Nanobody variants against a Nitrosomonadales transporter

The target was a transporter from Nitrosomonadales, possibly a single domain of it: MGDIKKTASLPSLEGITLEVIVTRLSESMGWEAMAAVVPVRCFTHDPSIKSSLKFLRRTPWARKKVEQLYLQQAQGSVESDFSYRDRH

The starting nanobody, numbered sequentially along the chain like the target: QVQLVESGGGLVQAGGSLTLSCVASGRTSSIKVMGWFRQAPGKEREFVAAIRLSDGSTNYADSVKGRFTISRDDAKNTVYLQMNSLKPEETAVYYCAASVYPYLYTDEEVYAYWGQGTQVTVSS

Structure prediction before any mutation:
């Protein structure tokens, strides 16, 4: 009995560059909404793909927050009731 | 949604002292760290000092250790920068900055909120 669960239904970062992540987030939710979730200078002051990549590439913890936001954005289109599990 | 206002800048003689203040207003409950940066003419903005509001931990640039002290007044959402033994090369615009992250980073990009700056001029 094979473990068919290996076919993941959740989105992943496989094959997705940081540039694509920031581009998609800025187009889907906009810089103001990104800044509301991850308040950093490059999202609040003259935001751009270029300035964001410069900061995120050198700042692993911030990159992780942006990657998590991207995954949540994709999951949010599928899992409307997931948020109750993170109330801690 | 967070506003920062600096005050206390001015002209001071080399070897003198000056205290800067920064008042935070708006949604200040999200702020975890407040700090100071400065920018001298023709130079990049540089870190001076930061304080974590939860426990008062501090971080200082090496160039100001022992001469500058950052402190806070929790009741007034205010931080201070006491600057002693000032040198002419410390002439700069001093900026207050705030972060919602609890880290005492020196990277200005971590700080989402900024004041408009106050001029400090140290004459020889």

All structures and binding effects described here were predicted by computation, and none was measured.

The Asp107Trp variant was predicted to bind far worse than the starting design. Asp107, in the binder's CDR3 loop, had formed a salt bridge with Arg58 on a target helix. Tryptophan removed the negative charge and added a bulky ring, either of which could explain why the variant had no reliable docked position.

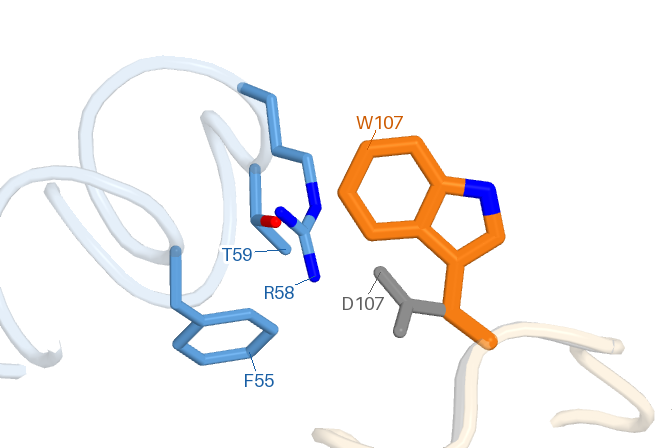
Asp107Trp is overlaid on the earlier pose near Phe55, Arg58 and Thr59, with the old side chain gray, the new one orange and target residues blue. Each close-up shows one of several predicted models, with close polar atoms joined by dashes; the text follows the consensus of the predictions, so the two can differ.

The thing to know about Tyr101Asn with Tyr111Ile, both in CDR3, is that the pair greatly weakened the predicted interaction. Tyr101 had rested against the target's Pro39, Val40, Trp61 and Lys65 and hydrogen bonded to the Pro39 backbone, while Tyr111 only grazed the target's Arg41. With both rings gone, no convincing complex emerged, and the blame could not be divided.

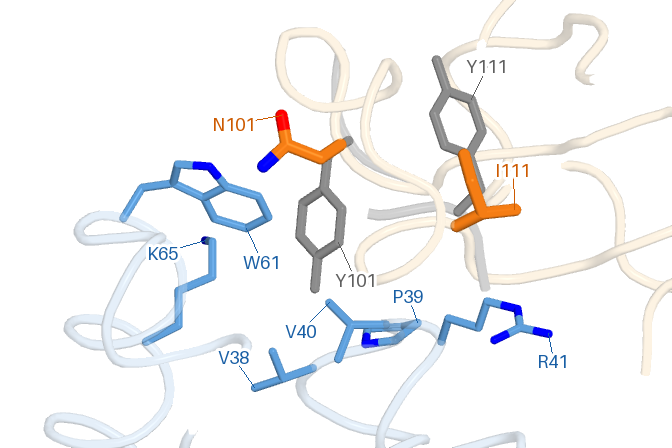
Tyr101Asn and Tyr111Ile are overlaid on the earlier pose near target Pro39, Val40, Arg41, Trp61 and Lys65.

Where Tyr101Ile was made alone, the binder's predicted affinity fell steeply, and its placement became uncertain. Isoleucine is hydrophobic, but it probably lacked the reach and flat face needed to span the target's Pro39 and Trp61. The starting design remained the running best.

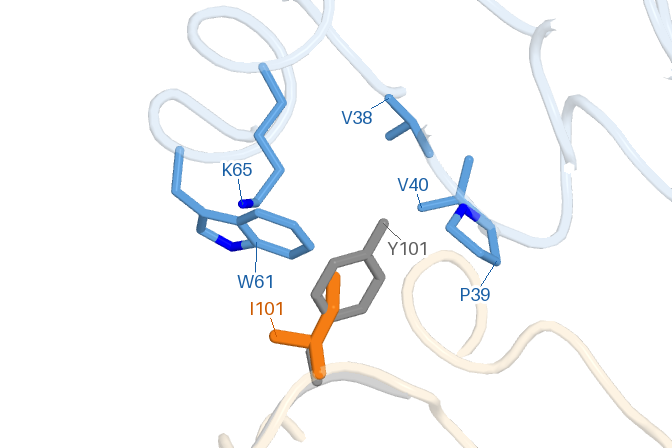
Tyr101Ile is overlaid on the earlier pose among target Pro39, Val40, Trp61 and Lys65.

The variant combining Thr106Ser and Glu109Met in CDR3 far outperformed the running best in predicted binding. Position 106 had no consistent target contact before or after. Glu109 had touched the target's Phe55 and hydrogen bonded to the backbones of its Arg41 and Cys42. Met109 kept the backbone-to-backbone bond with Arg41 and lay against Arg41, Cys42 and Phe55, although the bond to Cys42 went, as did Tyr101's bond to Pro39. A flexible nonpolar chain plausibly suited this spot better than a carboxylate, but neither replacement was tested alone. Both were carried forward.

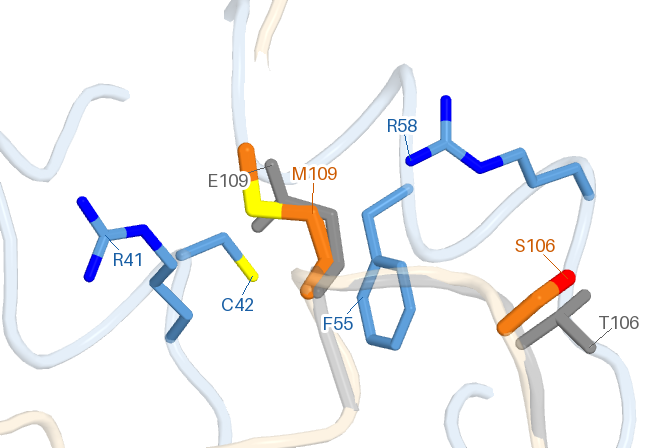
Glu109Met and Thr106Ser are shown with target Arg41, Cys42, Phe55 and Arg58.

Tyr101Phe together with Tyr103Leu sharply weakened the modelled interaction. Phe101 touched the same target residues as the tyrosine had, and Leu103, also in CDR3, still met the target's Trp61. The contacts therefore did not explain the drop, which could have come from the missing hydroxyl at 101, the change at 103, or both.

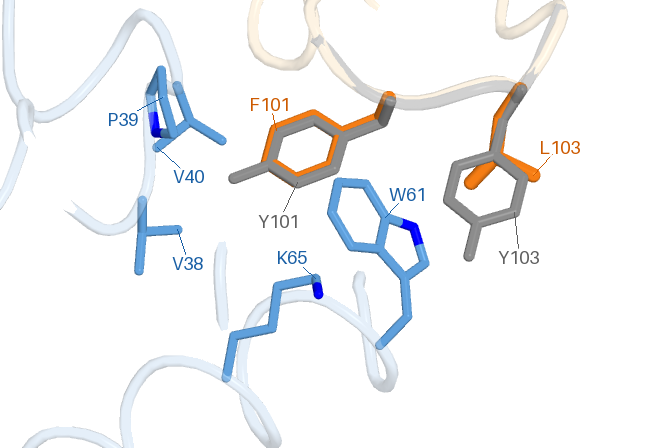
Tyr101Phe and Tyr103Leu are shown with target Pro39, Val40, Trp61 and Lys65.

With Tyr105Pro, predicted affinity climbed. This CDR3 tyrosine had leaned on the target's Trp61 and hydrogen bonded to it, whereas the proline made no lasting target contact. Lost contacts do not explain a gain, but proline restricts the backbone and may have steadied the loop in a useful shape. The variant became the running best, with Pro105 joining Ser106 and Met109.

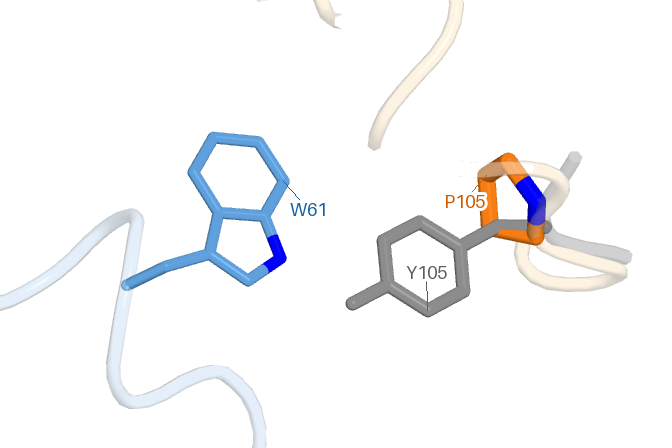
Tyr105Pro is shown beside target Trp61.

The Tyr101Glu variant's predicted binding fell far short of the running best. Glutamate formed a salt bridge with the target's Lys65 and still touched Trp61, but gave up Pro39 and Val40. Elsewhere, the binder's Ala112 gained a backbone hydrogen bond to the target's Thr44, and its framework Trp114 reached the target's His45. These additions apparently could not make up for taking the ring off a largely nonpolar patch.

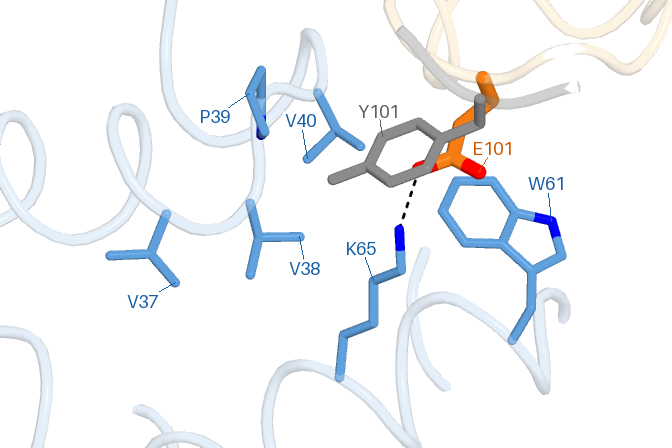
Tyr101Glu is shown with target Pro39, Val40, Trp61 and Lys65.

The thing to know about Tyr111Ala is that it severely weakened the computed interaction, leaving no dependable pose. Tyr111 had only brushed the target's Arg41, too little to account for such a loss. Its ring may instead have supported the fold of CDR3, a reminder that a residue can matter while hardly meeting the target.

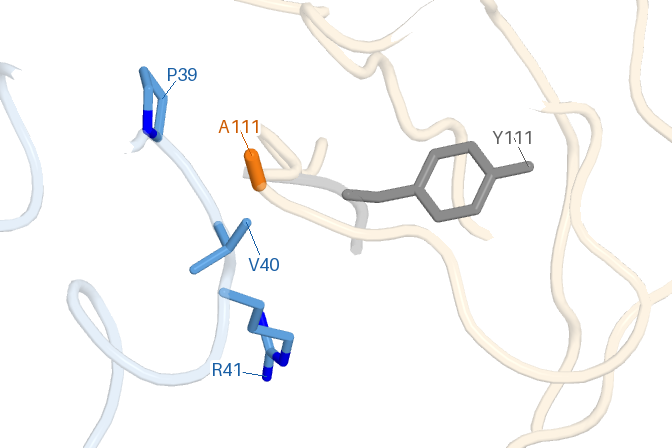
Tyr111Ala is overlaid on the earlier pose near target Pro39, Val40 and Arg41.

Where Tyr103Phe was made, predicted affinity was roughly preserved. Phenylalanine sat against the target's Trp61 as tyrosine had, suggesting that the hydroxyl was dispensable here. The binder also picked up hydrogen bonds from Tyr101 to the Pro39 backbone and from the Ala112 backbone to Thr44, plus a contact from Trp114 to His45. These brought no clear benefit, and Tyr103 stayed.

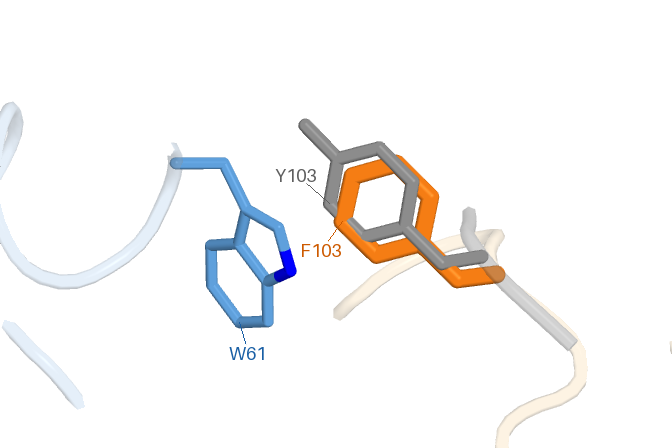
Tyr103Phe is shown beside target Trp61.

The Val100Ala variant's modelled binding paralleled the running best. Both side chains at this CDR3 position touched Pro39 in a target loop, so a single methyl group seemed enough to meet the proline ring. The replacement was not carried forward.

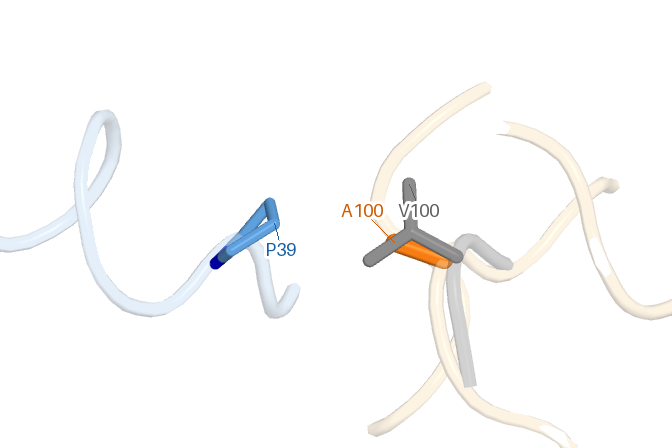
Val100Ala is shown beside target Pro39.

Pairing Tyr111Leu with Ala112Ser greatly weakened the predicted interaction, and the binder could not be placed with confidence. Ala112, in CDR3, had nestled against the target's Pro39 and Val40, where a serine hydroxyl might be unwelcome. However, losing the Tyr111 ring had already proved costly with alanine, so the serine may have had little to do with it.

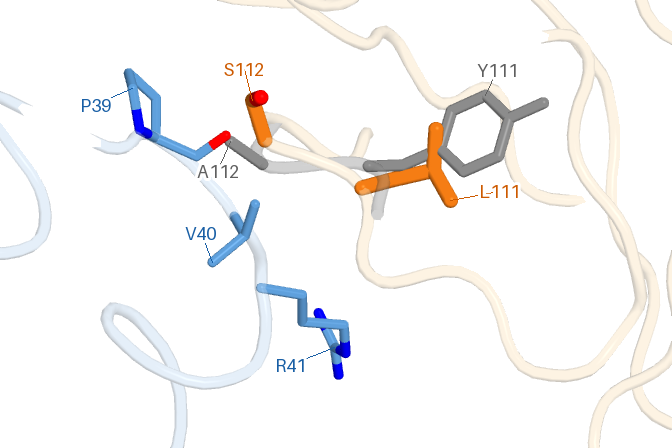
Ala112Ser and Tyr111Leu are overlaid on the earlier pose near target Pro39, Val40 and Arg41.

With Asp107Leu, predicted affinity dropped a long way, and no trustworthy pose remained. Leucine is much closer to aspartate in size than tryptophan is, yet it too cannot form a salt bridge with the target's Arg58. That pointed toward the lost polar, charged group as the problem, more than bulk.

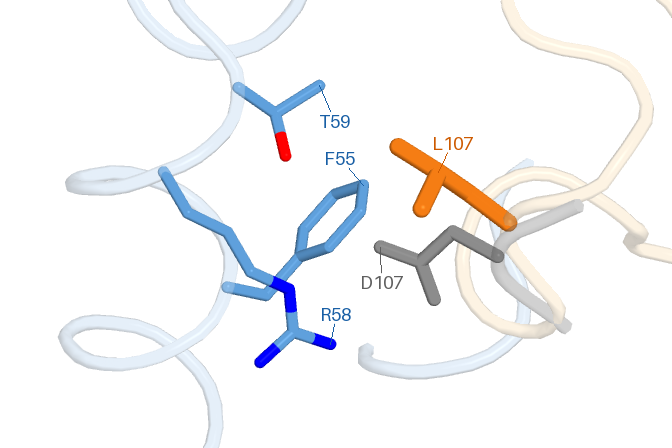
Asp107Leu is overlaid on the earlier pose near target Phe55, Arg58 and Thr59.

The variant carrying Tyr101Ile and Tyr111Leu was predicted to underperform the running best by a wide margin. It exchanged the ring covering the target's Pro39, Val40, Trp61 and Lys65, and the ring near Arg41, for branched aliphatic chains, and its docking was unresolved. Tyr101Ile alone had done similar damage to the starting design, so this said little about leucine at 111.

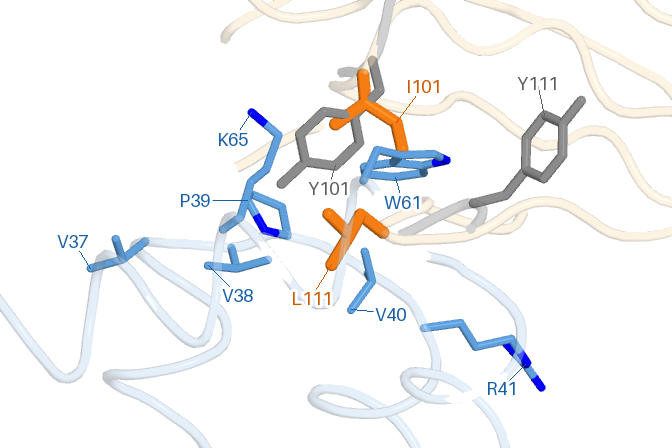
Tyr101Ile and Tyr111Leu are overlaid on the earlier pose near target Pro39, Val40, Arg41, Trp61 and Lys65.

The thing to know about Glu108Asn with Val110Pro is that together they heavily weakened the predicted interaction. In CDR3, Glu108 had made a salt bridge with the target's Arg41, and Val110 had fitted against its Phe55 and Trp61. Asparagine removed the charge, while proline may have distorted the backbone next to Met109. Either could have caused the lack of a credible pose.

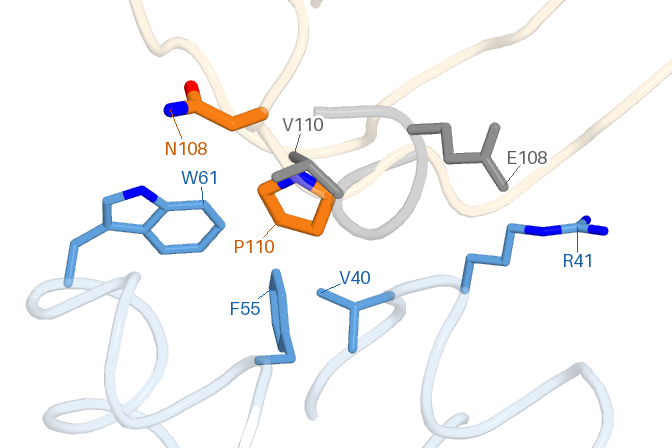
Val110Pro and Glu108Asn are overlaid on the earlier pose near target Val40, Arg41, Phe55 and Trp61.

Where Tyr101Pro was made, the binder's computed affinity slid a long way. Proline still touched the target's Trp61 but no longer reached Pro39, Val40 or Lys65, and the binder's Ala112 lost Val40 as well. As with glutamate, holding on to Trp61 while leaving the target's loop uncovered appeared insufficient.

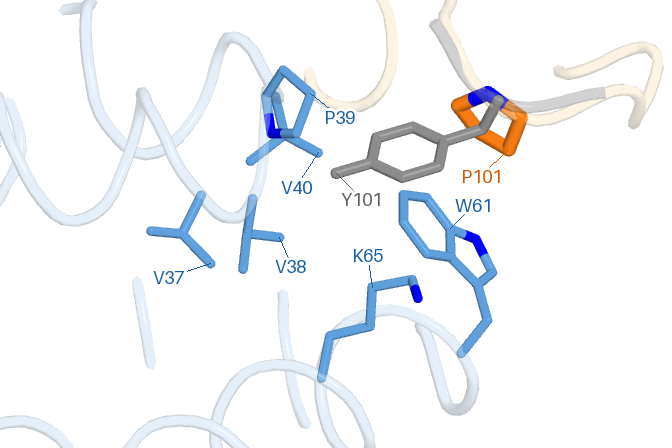
Tyr101Pro is shown with target Pro39, Val40, Trp61 and Lys65.

The Asp107Asn variant's predicted binding was far below that of the running best, with no settled binding position. Asparagine nearly matches aspartate in shape and can still hydrogen bond, but it is neutral. This was the cleanest hint that the charge facing the target's Arg58 mattered.

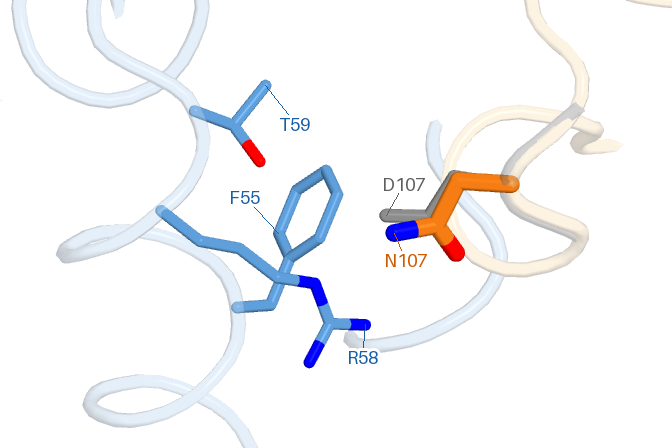
Asp107Asn is overlaid on the earlier pose near target Phe55, Arg58 and Thr59.

Ala112Gly left the modelled interaction about as strong as before. Without the methyl group, the contacts with the target's Pro39 and Val40 disappeared, but the glycine backbone hydrogen bonded to Thr44. The binder's Tyr113 also met Pro39, and its Trp114 met His45. The gains and losses seemed to cancel, and Ala112 was retained.

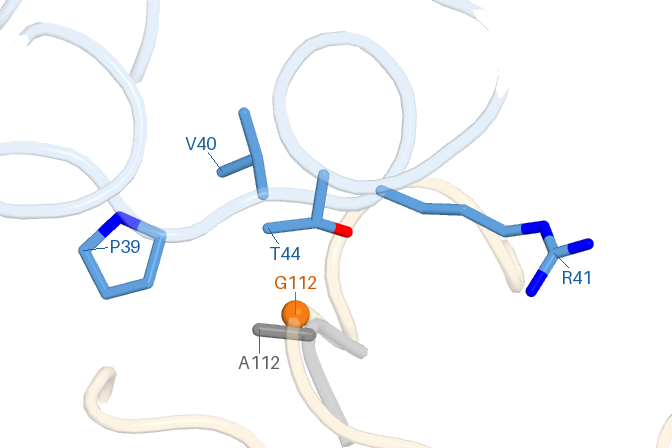
Ala112Gly is shown with target Pro39, Val40, Arg41 and Thr44.

With Tyr101Met and Asp107Glu together, predicted affinity plunged and the complex was poorly defined. Methionine replaced the ring between the target's Pro39 and Trp61, while glutamate kept the charge intended by chemistry to pair with an arginine such as the target's Arg58, but on a longer arm. Since every other variant altering Tyr101 had also fared badly, this did not show whether glutamate alone would be tolerated at 107.

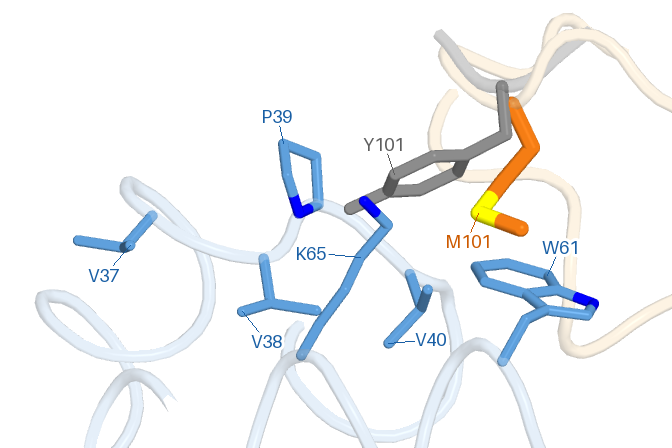
Tyr101Met is overlaid on the earlier pose among target Pro39, Val40, Trp61 and Lys65.

The Val100Thr variant was predicted to bind worse than the running best. Threonine made only glancing contact with the target's Pro39, and neighboring Tyr101 lost its contact with the target's Val40. Because the smaller alanine had been tolerated, the likelier cause was the polar hydroxyl beside a nonpolar surface.

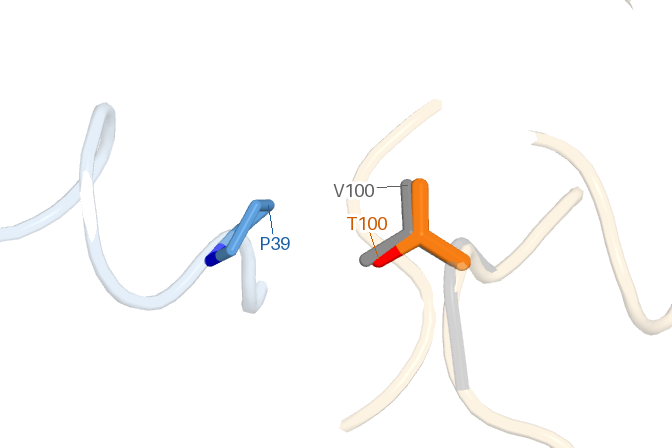
Val100Thr is shown beside target Pro39.

The best design overall carried Tyr105Pro, Thr106Ser and Glu109Met. It was predicted to bind far better than the start, although its modelled interface was only moderately certain.

Its sequence was: QVQLVESGGGLVQAGGSLTLSCVASGRTSSIKVMGWFRQAPGKEREFVAAIRLSDGSTNYADSVKGRFTISRDDAKNTVYLQMNSLKPEETAVYYCAASVYPYLPSDEMVYAYWGQGTQVTVSS

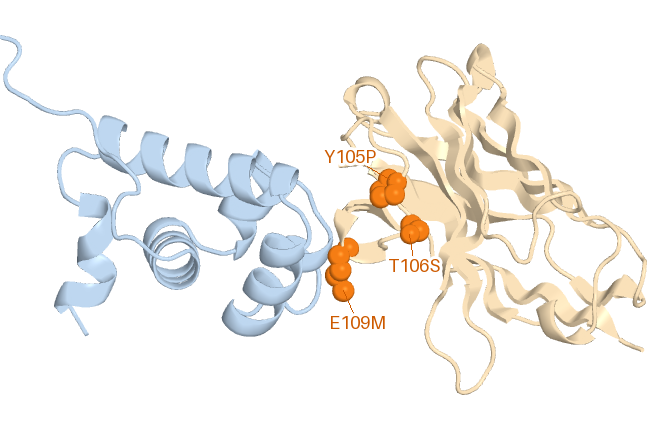
The whole final complex is shown with the target pale blue, the binder pale orange and the side chains that differ from the start as orange spheres.

Against this target, the predictions favored a CDR3 that covered a nonpolar surface and paired acids with the arginines beside it. The strongest evidence was for tyrosine at binder position 101, spanning the target's Pro39, Val40, Trp61 and Lys65, and aspartate at 107, facing Arg58. Tyr111 also seemed necessary, perhaps for loop shape. Met109 lay against the target's Arg41, Cys42 and Phe55, Val110 against Phe55 and Trp61, and Glu108 paired with Arg41, though these positions were only ever changed in pairs.

Around that core, the predictions favored valine or alanine at 100, accepted tyrosine or phenylalanine at 103 and alanine or glycine at 112, and preferred proline to tyrosine at 105. Ser106 came along with Met109, and its own contribution was unknown. They argued against neutralizing Asp107, removing the ring at 101 or 111, and putting a polar side chain at 100 beside the target's Pro39. Extra salt bridges or hydrogen bonds did not by themselves mean stronger predicted binding.